# Substitutions in a minibinder against a bacterial DUF7660 domain-containing protein

The target is a bacterial DUF7660 domain-containing protein, or possibly one domain of it.

Target sequence: MNLTEINKIKDKNDFLAFMDWIIKDFQNNRIEWENTDLLNYFEAIQSWIGDMEGFYQNTGQTEPKEVDWRFIATILIAAKFYE

Starting binder sequence: GPPPEVKVKESGDDEKVIIIGDDPEEVIKKAKKVLKEVDPEVSEEFLKEVAEAVREAKEKKIVIRLIYKEIVVNIMVKAKGLLQVAVRYPKSLR

In silico complex, binder last:
Amino acid sequence: MNLTEINKIKDKNDFLAFMDWIIKDFQNNRIEWENTDLLNYFEAIQSWIGDMEGFYQNTGQTEPKEVDWRFIATILIAAKFYE
Amino acid sequence: GPPPEVKVKESGDDEKVIIIGDDPEEVIKKAKKVLKEVDPEVSEEFLKEVAEAVREAKEKKIVIRLIYKEIVVNIMVKAKGLLQVAVRYPKSLR
Repeated sequence: MNLTEINKIKDKNDFLAFMDWIIKDFQNNRIEWENTDLLNYFEAIQSWIGDMEGFYQNTGQTEPKEVDWRFIATILIAAKFYE
Repeated sequence: GPPPEVKVKESGDDEKVIIIGDDPEEVIKKAKKVLKEVDPEVSEEFLKEVAEAVREAKEKKIVIRLIYKEIVVNIMVKAKGLLQVAVRYPKSLR
């Protein structure tokens, strides 16, 4: 699942399925994770949120007006690799 | 242009050196230096591959991951357009 595929997440049940996927991804595809420590992961979340306007601009999307399930999923998967 | 920013972080049993910059040639130069410090026997072929990957990632805005022995090089363009090169390796290599 990539950042652009997260657009399909609309409600709580979609988000819970996403969480199941990302937990399994962390367990099974560790080499693809750049941020595997909690501190590094938190720092990645902070960095992504600081840059997020660029993501929406680059992908032709409107930045969300409110925090929703899709936004939460976006920051969690971006934190996998963002520095 | 300005020199790339360099950060060093620990990641479990690994260490990683993160290079962030706008100029692909300066980022490549720093990445090669880091790779030689981590593994003095790194092949010139791999160093050329890293250089080509950085240029391609910048041009095409794609993510490229290269692996050499136990070293992982992840190359991407950040949301604000800067290049990000992460060189990750076991702490025992250094």

All structures and binding changes described here are computational predictions rather than experimental observations.

## Trial 1. Lys80His

Binder Lys80, in a loop, lies against target Asp51 and forms a salt bridge with it. If Lys80His is introduced, the prediction is essentially no change in binding. Histidine keeps the packing without the salt bridge, suggesting that this charge pair is dispensable. The starting design remains the parent sequence, the best design so far, on which each trial builds.

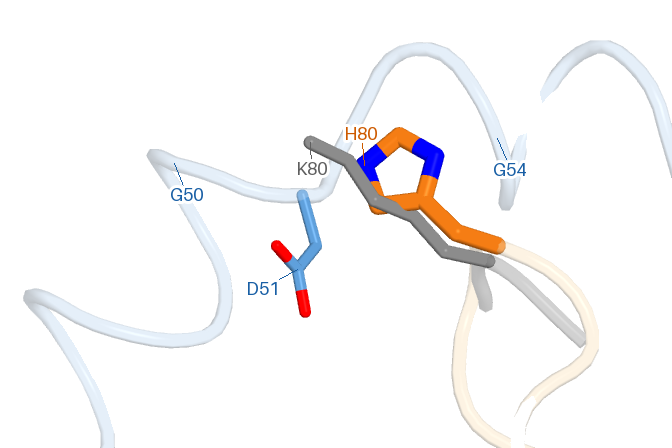
Lys80His near target Gly50, Asp51 and Gly54, with the old side chain gray, the new one orange and target residues blue. The close-ups each come from a single predicted structure, whose polar contacts are dashed; the discussion ignores those that don't recur across predictions.

## Trial 2. Lys9Val and Lys16Tyr

Binder Lys9, on strand 1, forms salt bridges with target Glu43 and Glu83. Binder Lys16, on strand 2, also pairs with target Glu83 and hydrogen-bonds to target Asn35 and the Glu34 backbone. With Lys9Val and Lys16Tyr, predicted binding comes out far weaker than for the parent sequence. The variant cannot be placed reliably on the target. Removing two positive charges from an acidic patch is a likely cause, although this trial does not separate the substitutions.

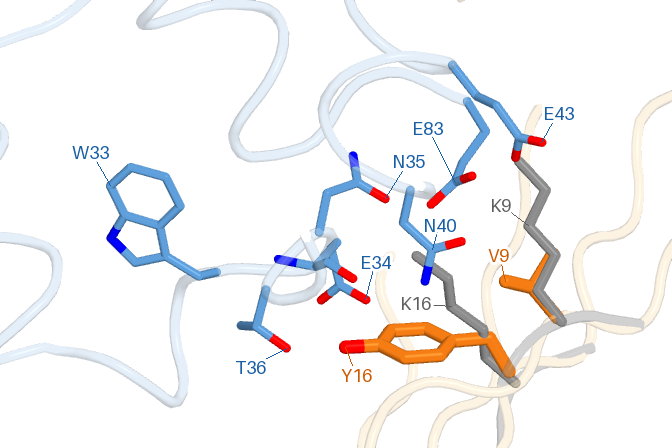
Lys9Val and Lys16Tyr, overlaid on the parent's pose, near target Glu34, Asn35, Glu43 and Glu83.

## Trial 3. Lys78Leu

Binder Lys78, on strand 4, forms a salt bridge with target Asp51 and rests against target Tyr82. Of the parent sequence and the Lys78Leu variant, the better predicted binder is the parent, by a wide margin. No dependable binding geometry emerges. Leucine could in principle pack against an aromatic ring, so its inability to pair with aspartate may be the problem.

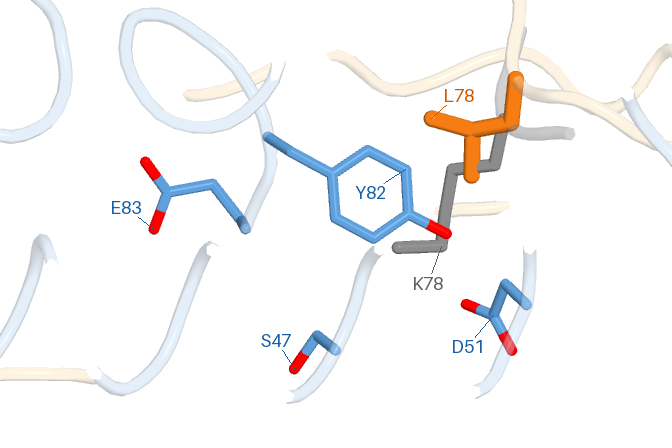
Lys78Leu with target Ser47, Asp51, Tyr82 and Glu83.

## Trial 4. Lys9Leu

Binder Lys9, the partner of target Glu43 and Glu83, is now replaced alone. If Lys9Leu is introduced, binding is predicted to be severely impaired. The position of the binder becomes uncertain. Leucine offers hydrocarbon without an ammonium group, which probably leaves both carboxylates poorly compensated.

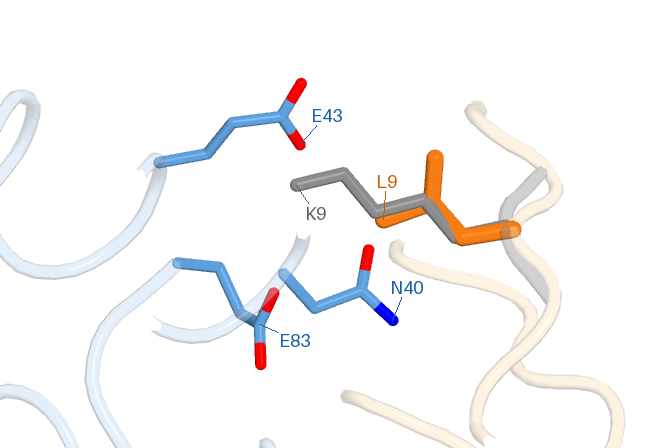
Lys9Leu with target Asn40, Glu43 and Glu83.

## Trial 5. Gly12Asn and Met76Trp

Binder Gly12, in a loop, hydrogen-bonds through its backbone to target Asp37, while binder Met76, on strand 4, nestles against target Phe81 and Tyr82. With Gly12Asn and Met76Trp, computed binding is much weaker than for the parent sequence. The modelled complex is too uncertain to assign contacts. Asparagine might restrict the loop, or tryptophan might crowd the aromatic residues, but their effects cannot be distinguished here.

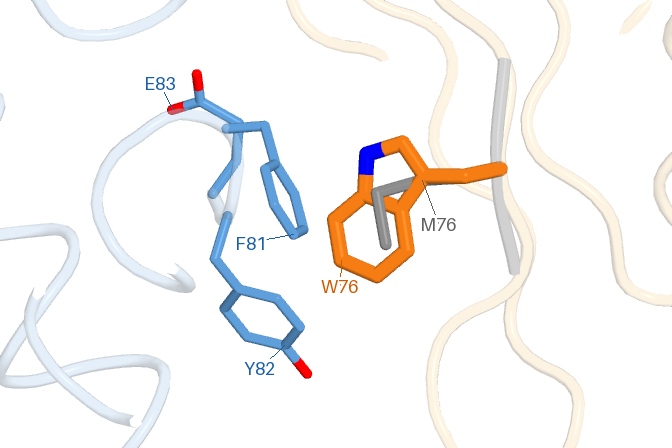
Met76Trp, overlaid on the parent's pose, near target Phe81, Tyr82 and Glu83.

## Trial 6. Lys9Arg

Arginine replaces binder Lys9, preserving the positive charge that pairs with target Glu43 and Glu83. Between the parent sequence and the Lys9Arg variant, the parent is expected to bind better. The penalty is smaller than with leucine, but the variant again lacks a reliable placement. Charge alone seems insufficient, and the site may also require the reach and compact tip of lysine.

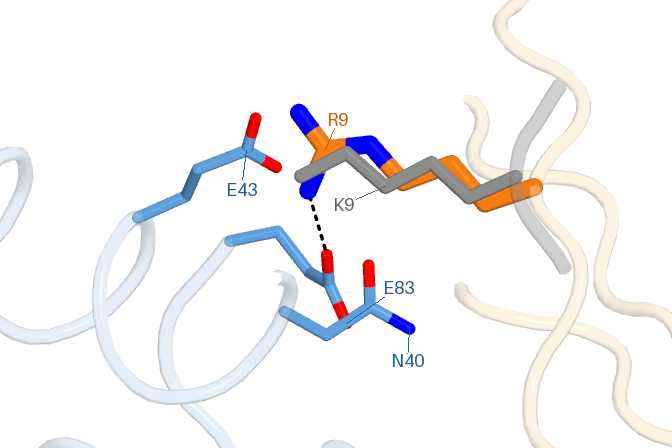
Lys9Arg with target Asn40, Glu43 and Glu83.

## Trial 7. Val63Arg

Binder Val63 lies in a loop and makes no consistent contact with the target. If Val63Arg is introduced, binding is predicted to improve. Arginine reaches target Phe81, and binder Lys7 gains a hydrogen bond to the target Glu83 backbone. The longer side chain plausibly extends the interface, and its charge may suit the acidic surroundings. This variant becomes the parent sequence.

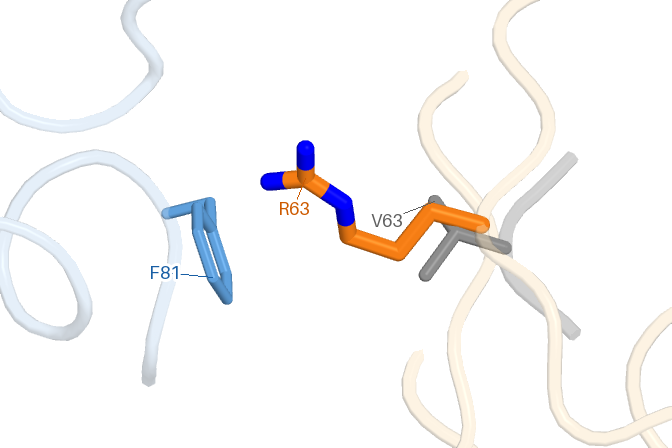
Val63Arg with target Phe81.

## Trial 8. Lys78Ser

A short polar side chain replaces binder Lys78, which pairs with target Asp51 and leans on target Tyr82. With Lys78Ser, modelled binding comes out weaker than for the parent sequence. Serine still touches the tyrosine, but the salt bridge disappears. Binder Lys9 also loses its salt bridge to target Glu83, and binder Gln84 its hydrogen bond to the target Phe81 backbone. The charge at binder position 78 may therefore help to seat other parts of the interface.

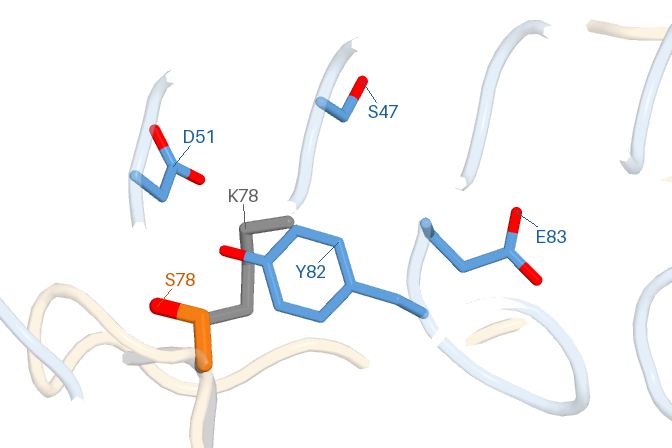
Lys78Ser with target Ser47, Asp51, Tyr82 and Glu83.

## Trial 9. Ile67Leu

Binder Ile67, on strand 3, only grazes target Ile31. Of the parent sequence and the Ile67Leu variant, neither is predicted to be the clearly better binder. Leucine makes no persistent target contact, consistent with a peripheral position that contributes little. The substitution is not retained.

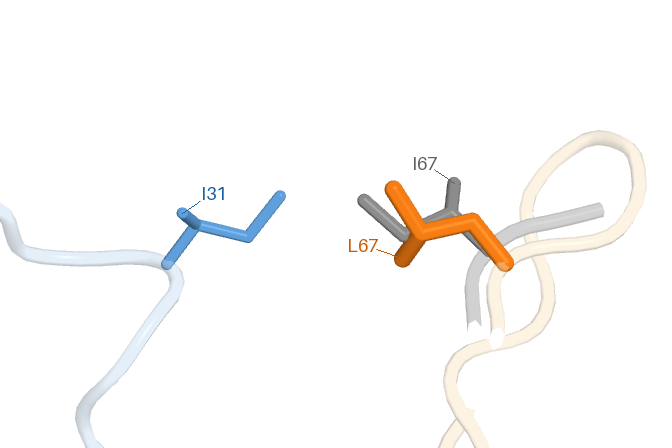
Ile67Leu with target Ile31.

## Trial 10. Met76Trp

Binder Met76, which lies against target Phe81 and Tyr82, is now changed by itself. If Met76Trp is introduced, the prediction is a large loss of binding. No trustworthy arrangement of the complex is found. The rigid indole probably cannot fit where flexible methionine does. This substitution could account for the result of trial 5, leaving the effect of Gly12Asn unknown.

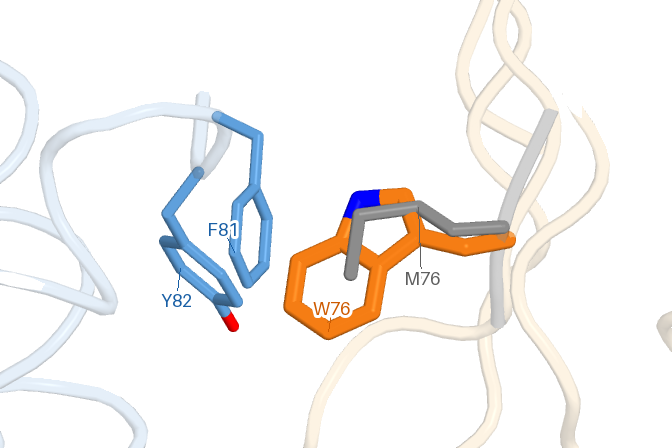
Met76Trp with target Phe81 and Tyr82.

## Trial 11. Lys9Phe

An aromatic ring replaces binder Lys9, which bridges target Glu43 and Glu83. With Lys9Phe, predicted binding is far weaker than for the parent sequence. The binder has no well-defined orientation on the target. As with leucine, a nonpolar group appears ill suited to these carboxylates.

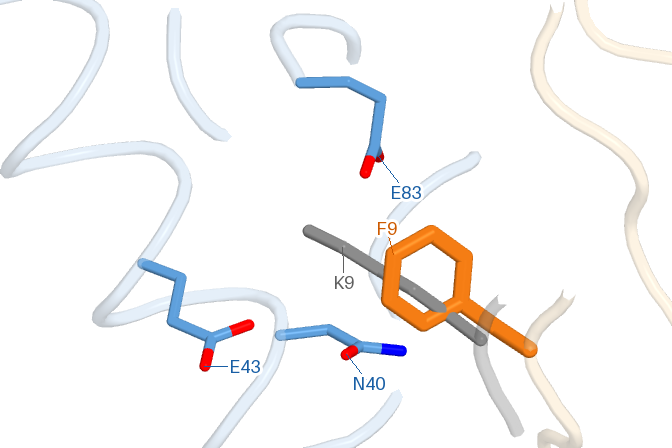
Lys9Phe with target Asn40, Glu43 and Glu83.

## Trial 12. Lys16Val

Binder Lys16 links target Asn35, Glu83 and the Glu34 backbone. Between the parent sequence and the Lys16Val variant, the parent is by far the better predicted binder. The variant's contacts cannot be assigned with confidence. The short, nonpolar side chain of valine can supply neither the hydrogen bonds nor the salt bridge, which likely explains the loss.

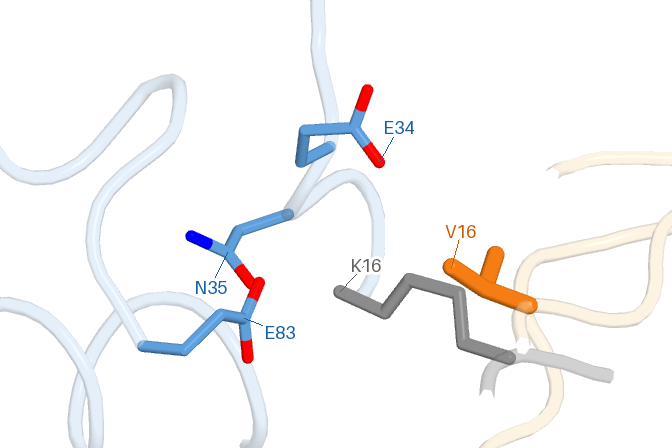
Lys16Val with target Glu34, Asn35 and Glu83.

## Trial 13. Glu10Phe

Binder Glu10, on strand 1, hydrogen-bonds through its backbone to target Asn40. If Glu10Phe is introduced, binding is expected to stay about the same. Phenylalanine preserves that bond, and the exchange is presumably tolerated because the side chain takes no part in the contact. The parent sequence is kept.

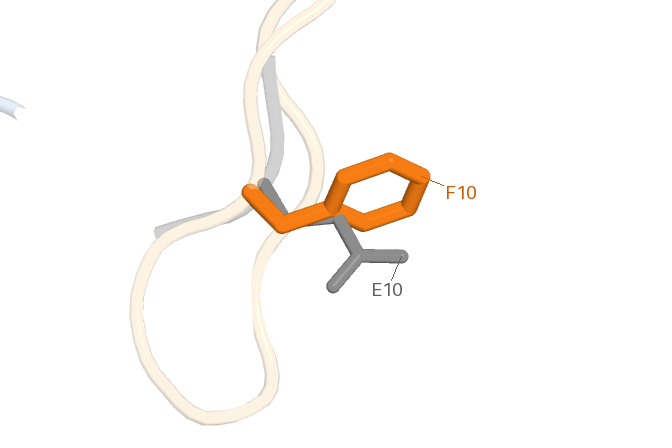
Glu10Phe, with no target residue near enough to be drawn.

## Trial 14. Lys78Leu

Leucine again replaces binder Lys78, the partner of target Asp51 and Tyr82, this time in the presence of binder Arg63. With Lys78Leu, computed binding comes out weaker than for the parent sequence. The docking geometry is again unreliable. Since both serine and leucine fall short here, the missing positive charge is the simplest shared explanation.

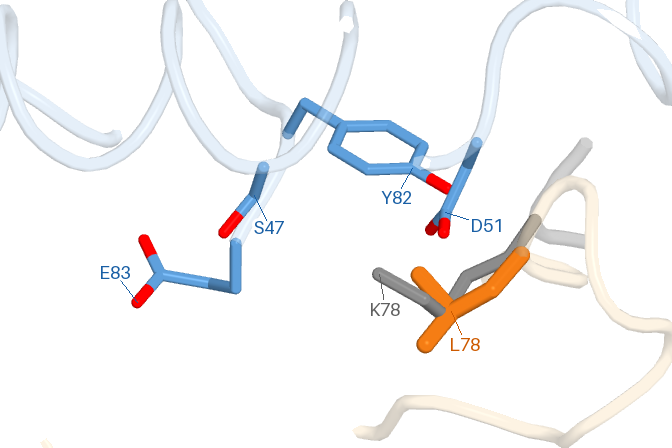
Lys78Leu near target Ser47, Asp51, Tyr82 and Glu83.

## Trial 15. Arg88His

Binder Arg88, on strand 5, forms a salt bridge with target Glu34 and a hydrogen bond to the target Ile31 backbone. Of the parent sequence and the Arg88His variant, the better predicted binder is the variant. Histidine gives up both interactions and instead rests against target Glu34. That glutamate gains a salt bridge with binder Lys16 and loses its packing with binder Asn74. The smaller residue may let the glutamate change partners, but the contacts do not clearly explain the gain. Arg88His is carried forward.

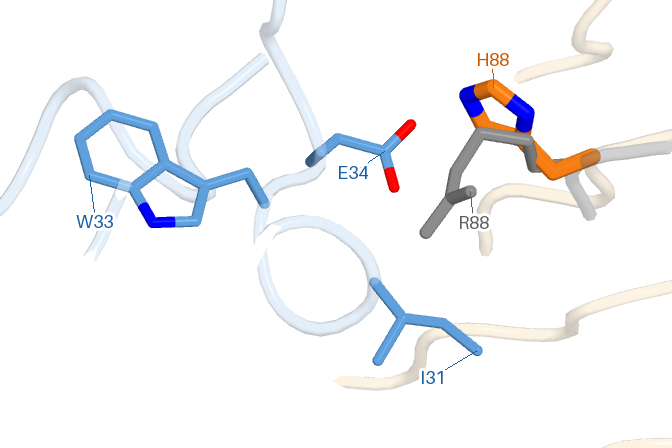
Arg88His with target Ile31, Trp33 and Glu34.

## Trial 16. Ser11Gln

Binder Ser11, on strand 1, hydrogen-bonds to target Thr36. If Ser11Gln is introduced, the prediction is improved binding. Glutamine lies along target Asn35, Thr36 and Asp37, hydrogen-bonding to the backbone of target Glu34 and Thr36 and to the side chains of target Thr36 and Asn40. Target Glu34 also regains its packing with binder Asn74 and loses its salt bridge with binder Lys16. The longer side chain, whose amide both donates and accepts hydrogen bonds, probably engages polar groups beyond the reach of serine. Ser11Gln joins the parent sequence.

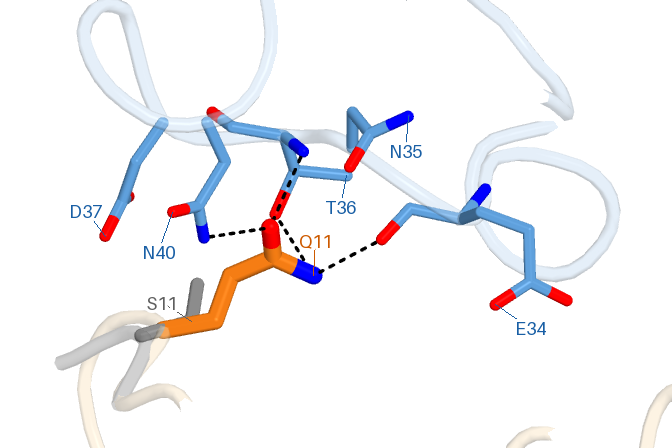
Ser11Gln with target Glu34, Asn35, Thr36, Asp37 and Asn40.

## Trial 17. Ala86Leu

Binder Ala86, on strand 5, makes only marginal contact with target Glu34. With Ala86Leu, modelled binding is weaker than for the parent sequence. Leucine presses against target Glu34 and Glu83, while packing is lost between binder Ala79 and target Tyr82 and between binder His88 and target Glu34. Nonpolar bulk beside the carboxylates may shield them from water and displace other contacts.

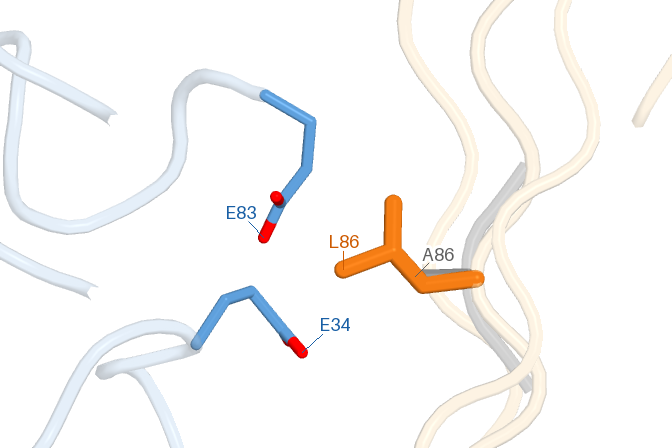
Ala86Leu with target Glu34 and Glu83.

## Trial 18. Arg63Lys and Ala79Asn

Two loop residues change together. Binder Arg63 touches target Phe81. Binder Ala79 sits against target Asp51, Gly54, Phe55 and Tyr82, and its backbone hydrogen-bonds to target Asn58 and Tyr82. Between the parent sequence and the variant with Arg63Lys and Ala79Asn, the variant is predicted to bind better.

Binder Lys63 keeps the aromatic contact and adds a salt bridge to target Glu34, which loses hydrogen bonds with binder Asn74 and His88. Binder Asn79 has the same partners as alanine. The gain could reflect the new charge pair, a closer fit of asparagine, or both, since neither substitution is tested alone. Both are retained.

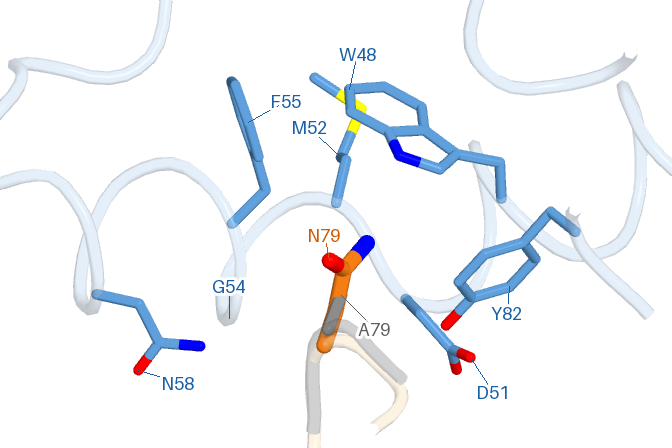
Ala79Asn with target Asp51, Gly54, Phe55, Asn58 and Tyr82.

## Final design and target preferences

The best design overall carries Ser11Gln, Val63Lys, Ala79Asn and Arg88His. It is predicted to bind far better than the starting design, and its interface is modelled with confidence.

Final binder sequence: GPPPEVKVKEQGDDEKVIIIGDDPEEVIKKAKKVLKEVDPEVSEEFLKEVAEAVREAKEKKIKIRLIYKEIVVNIMVKNKGLLQVAVHYPKSLR

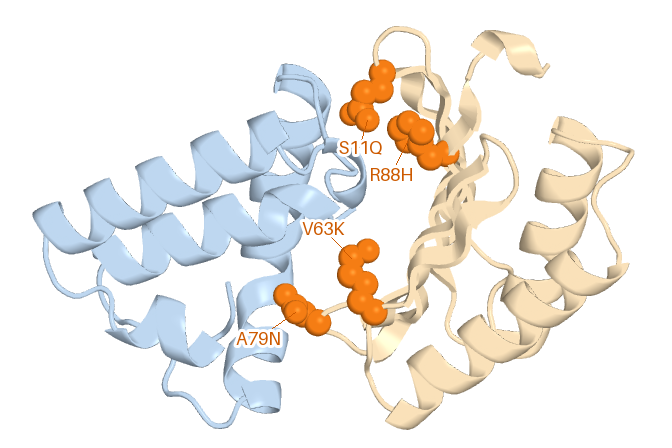
The final complex, with the target pale blue, the binder pale orange and side chains that differ from the start shown as orange spheres.

The predictions favor a binder that presents well-placed lysines to this acidic surface. Binder Lys9 pairs with target Glu43 and Glu83, binder Lys16 with target Glu83, and binder Lys78 with target Asp51. Every replacement tried at these positions weakens predicted binding, even arginine at position 9. Against target Phe81 and Tyr82, methionine is preferred to tryptophan at binder position 76.

Around this core, the predictions favor long polar side chains that extend the interface: glutamine at binder position 11, along target residues 34 to 37, and a basic residue at binder position 63, against target Phe81. Histidine is preferred to arginine at binder position 88, and alanine and asparagine both preserve the contacts at binder position 79. Binder positions 10, 67 and 80 tolerate the one substitution tried at each. The changes to avoid, according to the predictions, are loss of the three core lysines, a bulky ring at binder position 76, and added hydrophobic bulk at binder position 86, beside target Glu34 and Glu83.